User: A tyrosine on one strand of this target meets several binder side chains at once. The target is 7,8-dihydroneopterin aldolase from the Terrabacteria group, and the binder is a nanobody, numbered sequentially along its chain.

Target: MDVIQLAGMSFYGYHGVRHEERSLGQRFTVDLQLELDLTTAARDDDLATSVDYAEVWHCVQGVVEGPPARLIETVGARIVEALLDRFQRVERVSVRIAKPWAPIPGAHLSTVAVELSRTRPDPPGGDPGQG

Starting nanobody: QVQLVESGGGLVQAGGSLRLSCAASGSISSSNVRGWYRQAPGKQRELVATINSSGYIKYADSVKGRFTISRDNAKNTVYLQMNSLKPEDTAVYYCRHVDFDPESEDVYWGQGTQVTVSS

Here is the predicted structure of the unmutated complex.
């Protein structure tokens, strides 16, 4: 499978369990790997047989800048679901979502991140002869 | 540097309206979040409303349907229209501005404007 990467996307959101996170918000960074077959797009120079990365960015923006979640695992899962639903050519989505300056009392760390990877599920009722 | 100037506060009777303005001056990032927070005596500062550069808006539950946030990018000004005011809305209202881009994030607060709602 070939890969399209979107790296270093930044958004401001209110995800988290802590009052400060939900009230003041913070930066979240998102990195994506989209696995698909790019053979046709590369041969024919045709965006319609690839994936428009601007539309991918806006899809991610809608999730991260939308309704807050408590866990970044949940945000990551929402990103994956939205991308697989909207971009049918994509076979697998890998997402990393991070809080670059997560507030942990007494801790010295630069980032807390979650990585999720999901493959498109098989379509339901795949046999043409079944009702 | 970014400086924020709030205006429009004052004394109003319950049921009345006020419009707050927050003008930003200085170097403004195209990636930003603007918002209003309020603090009553003895209480924590709480979120009232936020609006980001793409227009997504978040309201505190206590003000939904009564308050409206908006922005004028040409004037670098954010507004809070406060309708159907209640004594519980009495607080100092602070404008907040967050500039962010891939390499930096800067947070600015206004000086605050008093809103007093008499019963």
């Amino acid at each position: 499978m070939d890969v399209i990467q979107l790296a270093g996307m930044s958004f401001y959101g209110y995800h988290g369990v802590r009052h400060e996170e939900r009230s003041l918000g913070q930066r979240f960074t998102v990195d994506l790997q989209l696995e698909l077959d790019l053979t046709t797009a590369a041969r024919d120079d045709d965006l319609a047989t690839s994936v428009d990365y601007a539309e991918v960015w806006h899809c991610v923006q809608g999730v991260v800048e939308g309704p807050p979640a408590r866990l970044i695992e949940t945000v990551g899962a929402r990103i994956v679901e939205a991308l697989l639903d909207r971009f049918q050519r994509v076979e697998r989505v890998s997402v990393r979502i991070a809080k670059p300056w997560a507030p942990i009392p007494g801790a010295h760390l630069s980032t807390v991140a979650v990585e999720l990877s999901r493959t498109r599920p098989d379509p339901p009722g795949g046999d043409p002869g079944q009702g | 540097q970014v400086q924020l100037v709030e205006s429009g506060g004052g004394l109003v009777q319950a049921g009345g309206s006020l419009r707050l303005s927050c003008a930003a001056s200085g170097s403004i990032s195209s990636s930003n979040v603007r918002g209003w927070y309020r603090q009553a005596p003895g209480k924590q500062r709480e979120l009232v409303a936020t609006i980001n550069s793409s227009g997504y808006i978040k309201y505190a539950d206590s003000v939904k349907g009564r308050f409206t946030i908006s922005r004028d990018n040409a004037k670098n000004t954010v507004y809070l229209q406060m309708n159907s005011l209640k004594p519980e809305d009495t607080a100092v209202y602070y404008c907040r501005h967050v500039d962010f881009d891939p390499e930096s994030e800067d947070v600015y607060w206004g000086q605050g404007t008093q809103v007093t709602v008499s019963s």

How do they fit together?

Expert: Every structure and binding outcome here comes from computation rather than experiment. That tyrosine, target Y12, packs against binder V33, V98 and F100 and hydrogen-bonds to binder R96. The nanobody's CDR2 covers target Y14, on a loop, and E65, on a helix. Its CDR3 reaches target R27, and its framework meets target S23 and L24.

User: Is a candidate with T50W in CDR2 and V98F in CDR3 an improvement?

Expert: No, it's a large predicted step backward. Binder T50 and V98 rest against target Y14 and Y12. The aromatic replacements may be too bulky, but they yield no reliable pose to check.

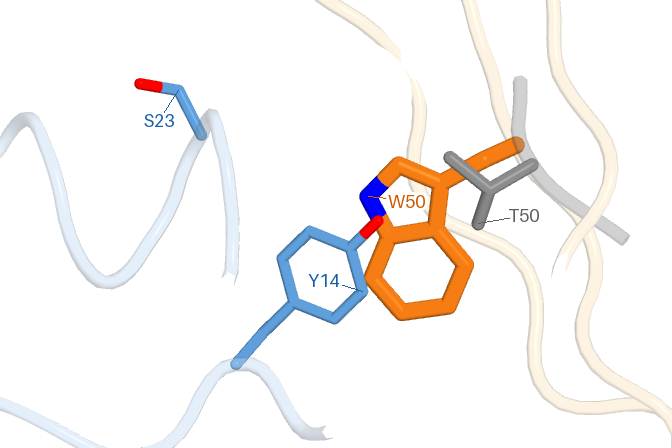
T50W near target Y14 and S23, with the old side chain gray, the new one orange and target residues blue. These views use one predicted model apiece and draw its polar contacts as dashes; the text counts only contacts that most of the models share.

User: Is N52S in CDR2 with R96H in CDR3 an upgrade or a downgrade?

Expert: A steep predicted downgrade. Binder N52 touches target E65, while R96 hydrogen-bonds to target Y12 and the L24 backbone. Histidine probably cannot span that distance, though the candidate's placement is uncertain and either edit could be responsible.

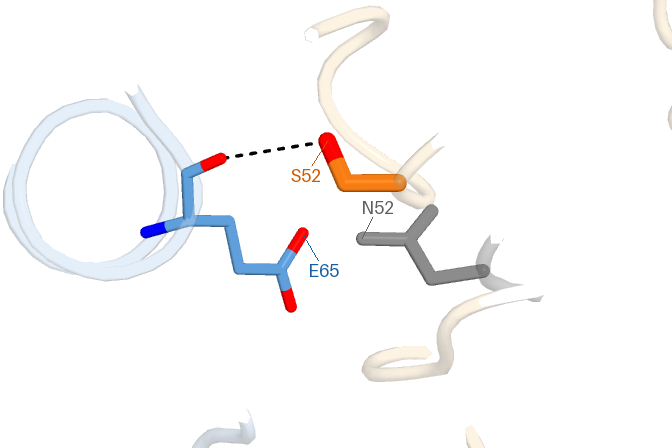
N52S beside target E65.

User: Do K58N in CDR2, plus F100Y and E105M in CDR3, strengthen or weaken the complex?

Expert: They do neither, by prediction. Binder Y100 gains a hydrogen bond to target E65 as binder S54 loses one. M105 trades a salt bridge with target R27 for packing on Y12 and R27, and N58 lets go of target Y14. Gains and losses may cancel.

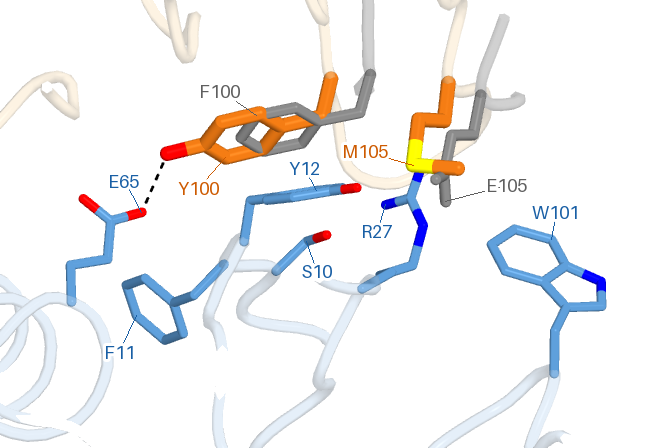
F100Y and E105M among target S10, F11, Y12, R27 and E65.

User: Does Y56E in CDR2 with E105R improve on the start?

Expert: No, it's predicted to be far worse, with no dependable pose. Binder Y56 lies against target E65 and G66, and E105 pairs with target R27. Both edits could bring like charges together.

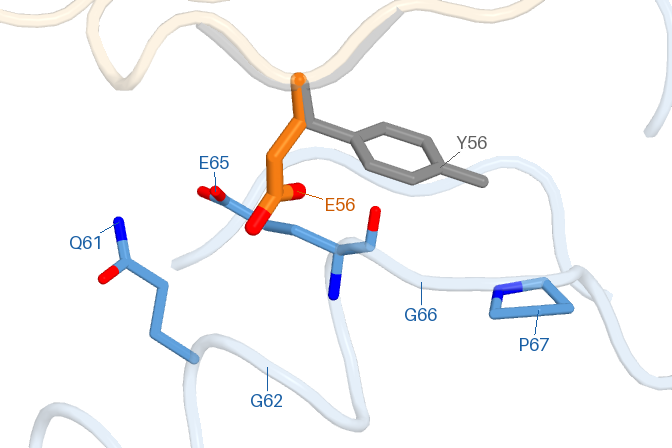
Y56E, laid onto the earlier pose, near target E65, G66 and P67.

User: Upgrade or downgrade for T50R, Y56H and K58R, all in CDR2?

Expert: A predicted downgrade. The original residues cover target Y14, E65 and G66. The replacements may be too polar or awkwardly shaped for that surface, but the model cannot place this candidate with confidence.

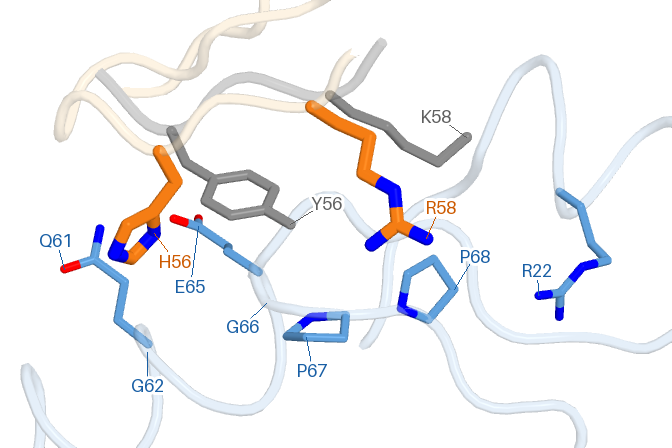
Y56H and K58R near target R22, E65, G66 and P68.

User: What do K58L and E105M do to the complex?

Expert: They strengthen it in the prediction, and this candidate becomes the current lead. Binder L58 keeps lysine's contact with target Y14 and adds P68, while M105 gives up the salt bridge to lie against target Y12. Nonpolar side chains plausibly suit these rings. E105M also appears in the earlier level result, so it is no guarantee by itself.

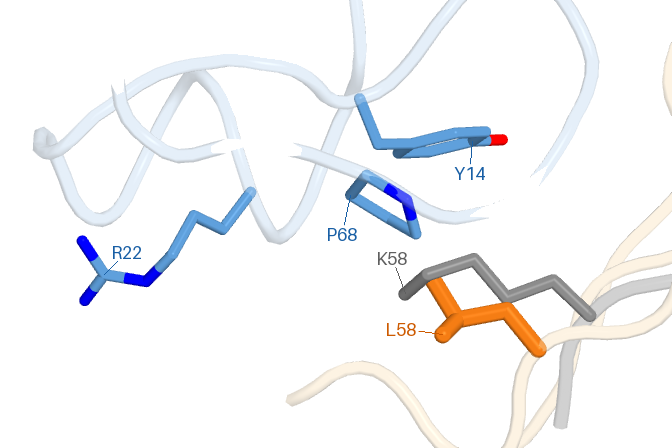
K58L with target Y14, R22 and P68.

User: Do V33A in CDR1, N52G and E103R in CDR3 improve on the current lead?

Expert: No, the modelled result is far worse, and the pose is unresolved. Binder V33 packs on target Y12, whereas N52 and E103 only graze target E65 and R27. Alanine may leave a gap, and arginine may repel R27.

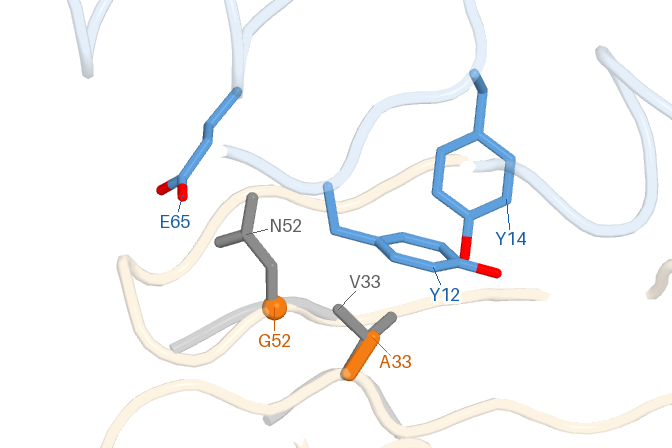
V33A and N52G, laid onto the earlier pose, near target Y12, Y14 and E65.

User: Is V33M with T50S an upgrade?

Expert: It's a large predicted downgrade. Binder M33 still packs on target Y12, S50 swaps packing on target Y14 for a hydrogen bond, and binder F100 loses target R27. These modest shifts don't readily explain so large a drop.

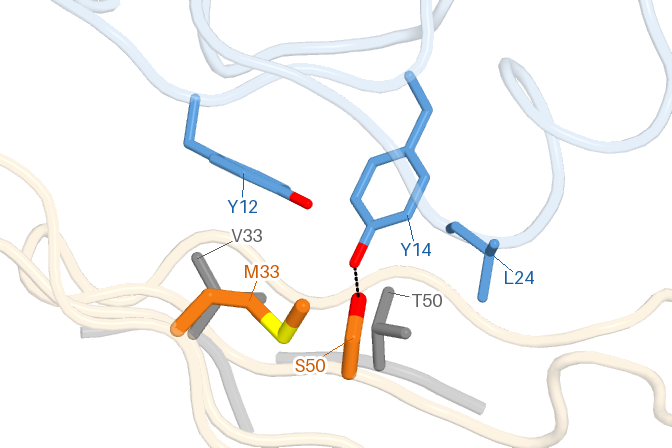
V33M and T50S with target Y12, Y14 and L24.

User: Do Y56F and V98G strengthen or weaken the complex?

Expert: They weaken it sharply, by prediction, leaving no trustworthy pose. In the current lead, binder Y56 covers target G66 and P67, and V98 touches target Y12. Phenylalanine removes only a hydroxyl, whereas glycine removes a whole side chain and adds flexibility. I suspect V98G, but cannot separate the two.

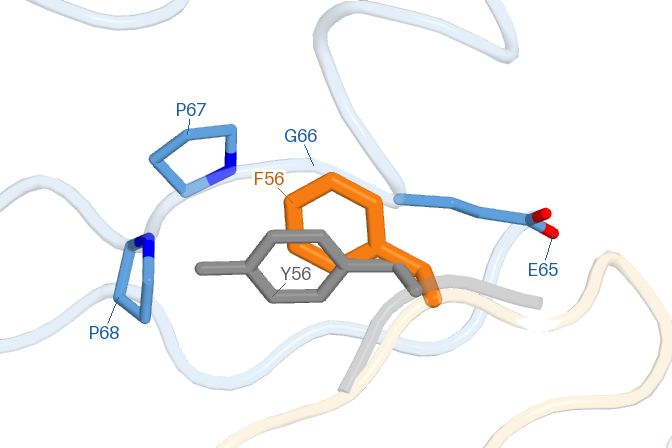
Y56F, laid onto the earlier pose, beside target E65, G66, P67 and P68.

User: Is L58M with E103W an improvement?

Expert: No, it's predicted to be on par, so the current lead stays. Binder M58 covers target Y14 and P68 as leucine does. W103 finds no lasting partner, and binder P102 loses its backbone bond to target R27.

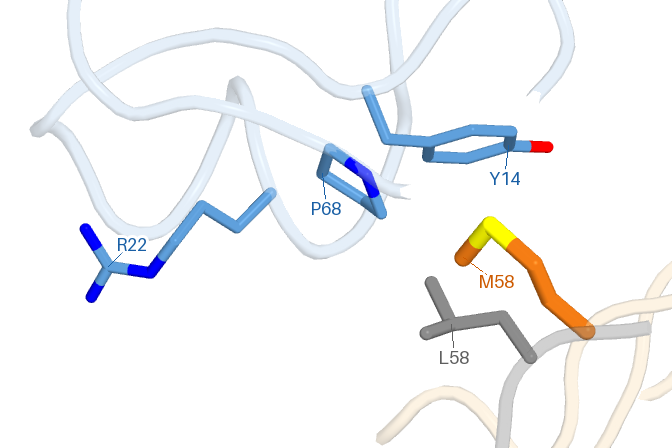
L58M with target Y14, R22 and P68.

User: Upgrade or downgrade for T50V, N52Q and S53A in CDR2?

Expert: A predicted upgrade, and all three carry into the current lead. Binder V50 stays on target Y14, with a methyl replacing threonine's hydroxyl, and framework L47 joins it there. Where N52 only brushes target E65, the longer Q52 packs against it and hydrogen-bonds to the target Y12 backbone. Position 53 has no steady contact either way. Better reach and nonpolar packing may share the credit.

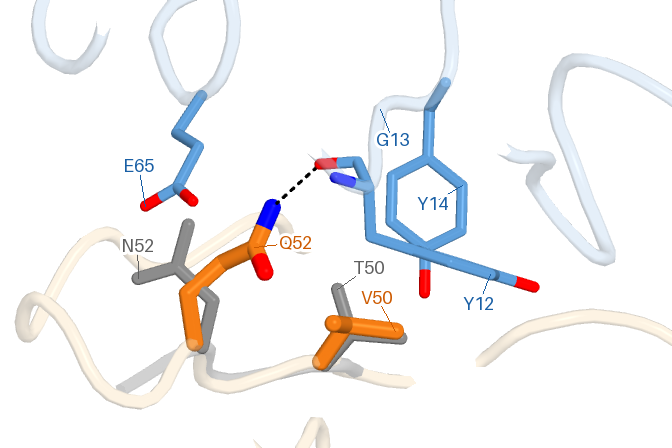
N52Q and T50V with target Y12, G13, Y14 and E65.

User: How do F100Y and P102F in CDR3 affect the complex?

Expert: They are predicted to strengthen it, and both join the current lead. Binder Y100 keeps phenylalanine's packing on target F11, Y12 and R27, leaves S10, and hydrogen-bonds to E65. F102 retains proline's backbone bond to target R27. Binder V33 and Q52 now touch target Y14, though binder S104 loses its backbone bond to R27. F100Y also appears in a level candidate, so its value may depend on its neighbors.

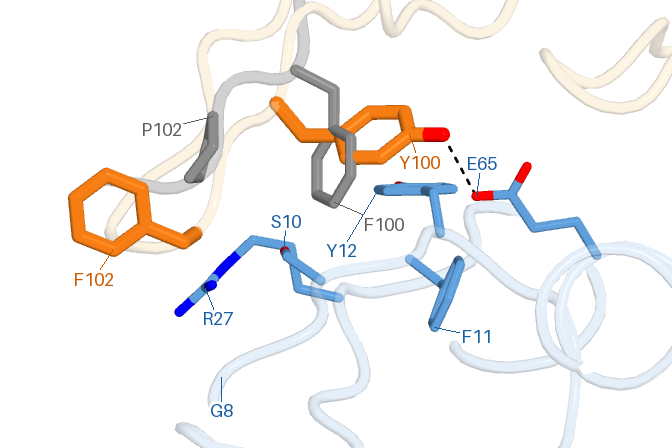
F100Y and P102F among target S10, F11, Y12, R27 and E65.

User: Are Y56W, Y100H and S104K an improvement?

Expert: No, a predicted step backward. Binder W56 spreads beyond target G66 and P67 to E65 and P68, but H100 keeps only target Y12, losing F11, R27 and the E65 bond. Position 104 still just skims target R27. The broader contact at 56 apparently does not offset the losses.

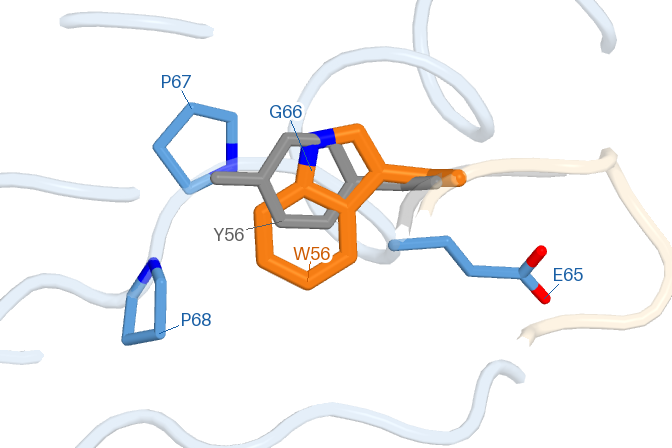
Y56W over target E65, G66, P67 and P68.

User: Is S54T in CDR2 with Y100L an upgrade or a downgrade?

Expert: A severe predicted downgrade. Binder T54 still packs on target Q61 and E65 but lacks serine's hydrogen bonding to E65. L100, with neither ring nor hydroxyl, touches only target Y12. Both edits loosen the hold on E65, which may explain the fall.

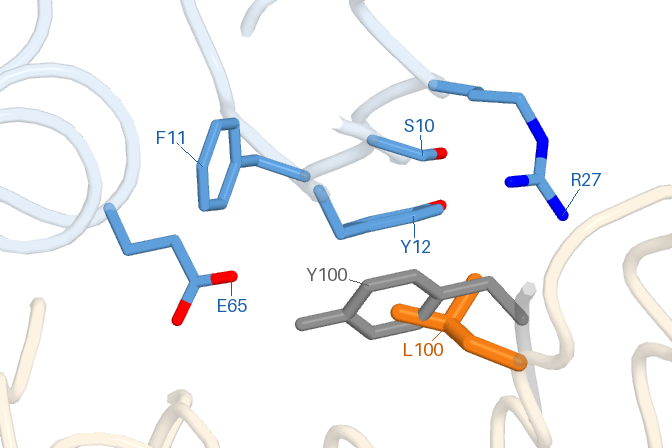
Y100L among target S10, F11, Y12, R27 and E65.

User: Do V50T, Q52G and Y100F strengthen or weaken the complex?

Expert: They weaken it in the model. Binder T50 still touches target Y14, but G52 loses all of glutamine's contacts, and F100 keeps target F11 and Y12 without R27 or the E65 bond. Binder V33 and L47 also leave target Y14. That fits the earlier gains without singling out an edit.

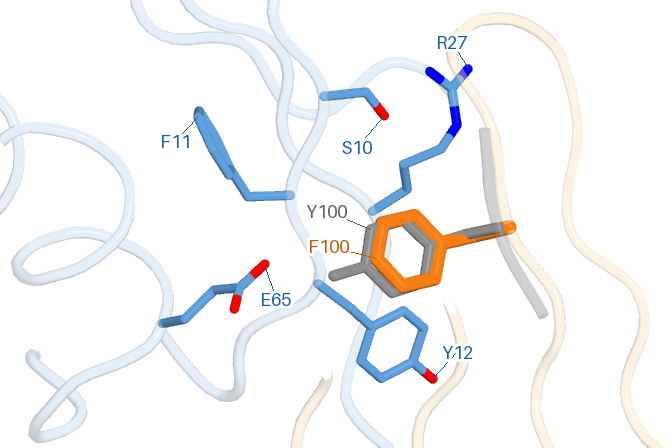
Y100F among target S10, F11, Y12, R27 and E65.

User: Do D101Q and S104Q in CDR3 improve on the current lead?

Expert: No, they're predicted to be on par, and neither is kept. Binder Q101 loses the backbone bonds that D101 makes to target S10 and R27, and binder E103 loses its own to R27, but F102 picks up S10. Position 104 remains marginal. This stretch seems able to rearrange at little cost.

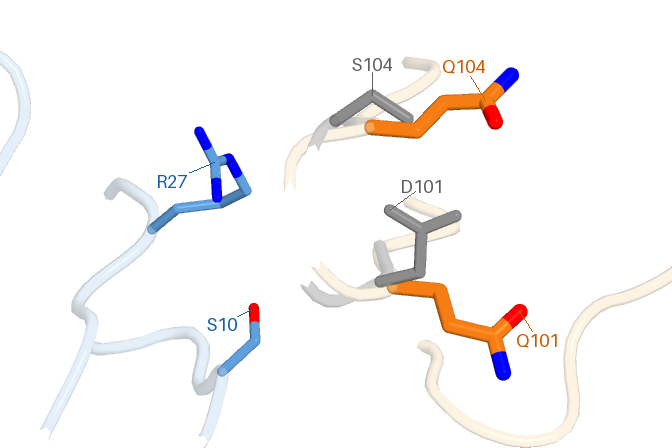
D101Q and S104Q near target S10 and R27.

User: Which design is best overall, and what does this target want?

Expert: The best carries T50V, N52Q, S53A, K58L, F100Y, P102F and E105M. It has a confidently modelled interface and is predicted to bind far better than the start.

Final nanobody: QVQLVESGGGLVQAGGSLRLSCAASGSISSSNVRGWYRQAPGKQRELVAVIQASGYILYADSVKGRFTISRDNAKNTVYLQMNSLKPEDTAVYYCRHVDYDFESMDVYWGQGTQVTVSS

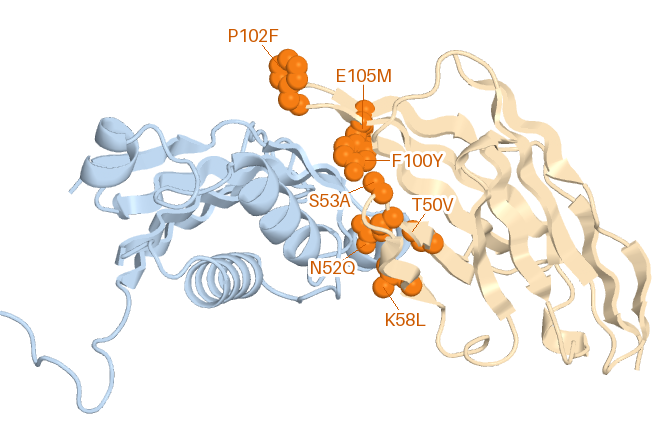
The final complex, with the target pale blue, the binder pale orange and side chains that differ from the start as orange spheres.

The predictions favor close nonpolar packing around the target's two tyrosines: binder V33, V98 and M105 on Y12, and binder L47, V50 and L58 on Y14. Methionine appears to serve as well at 58. They favor binder Y100 bridging target Y12 and E65, Q52 reaching the target Y12 backbone, S54 bonding to target E65, and Y56 covering target G66 and P67. Binder Y37 and R96 hold the target's S23 and L24 region, while the CDR3 backbone engages target R27, so the starting salt bridge looks dispensable.

Because the edits come in groups, the cautions are inferences. The predictions argue against resizing the valines at binder 33 and 98, putting a bulky residue or serine at 50, shortening 52 or 96, replacing S54, Y56 or Y100 in the final design, and placing like charges opposite target E65 or R27.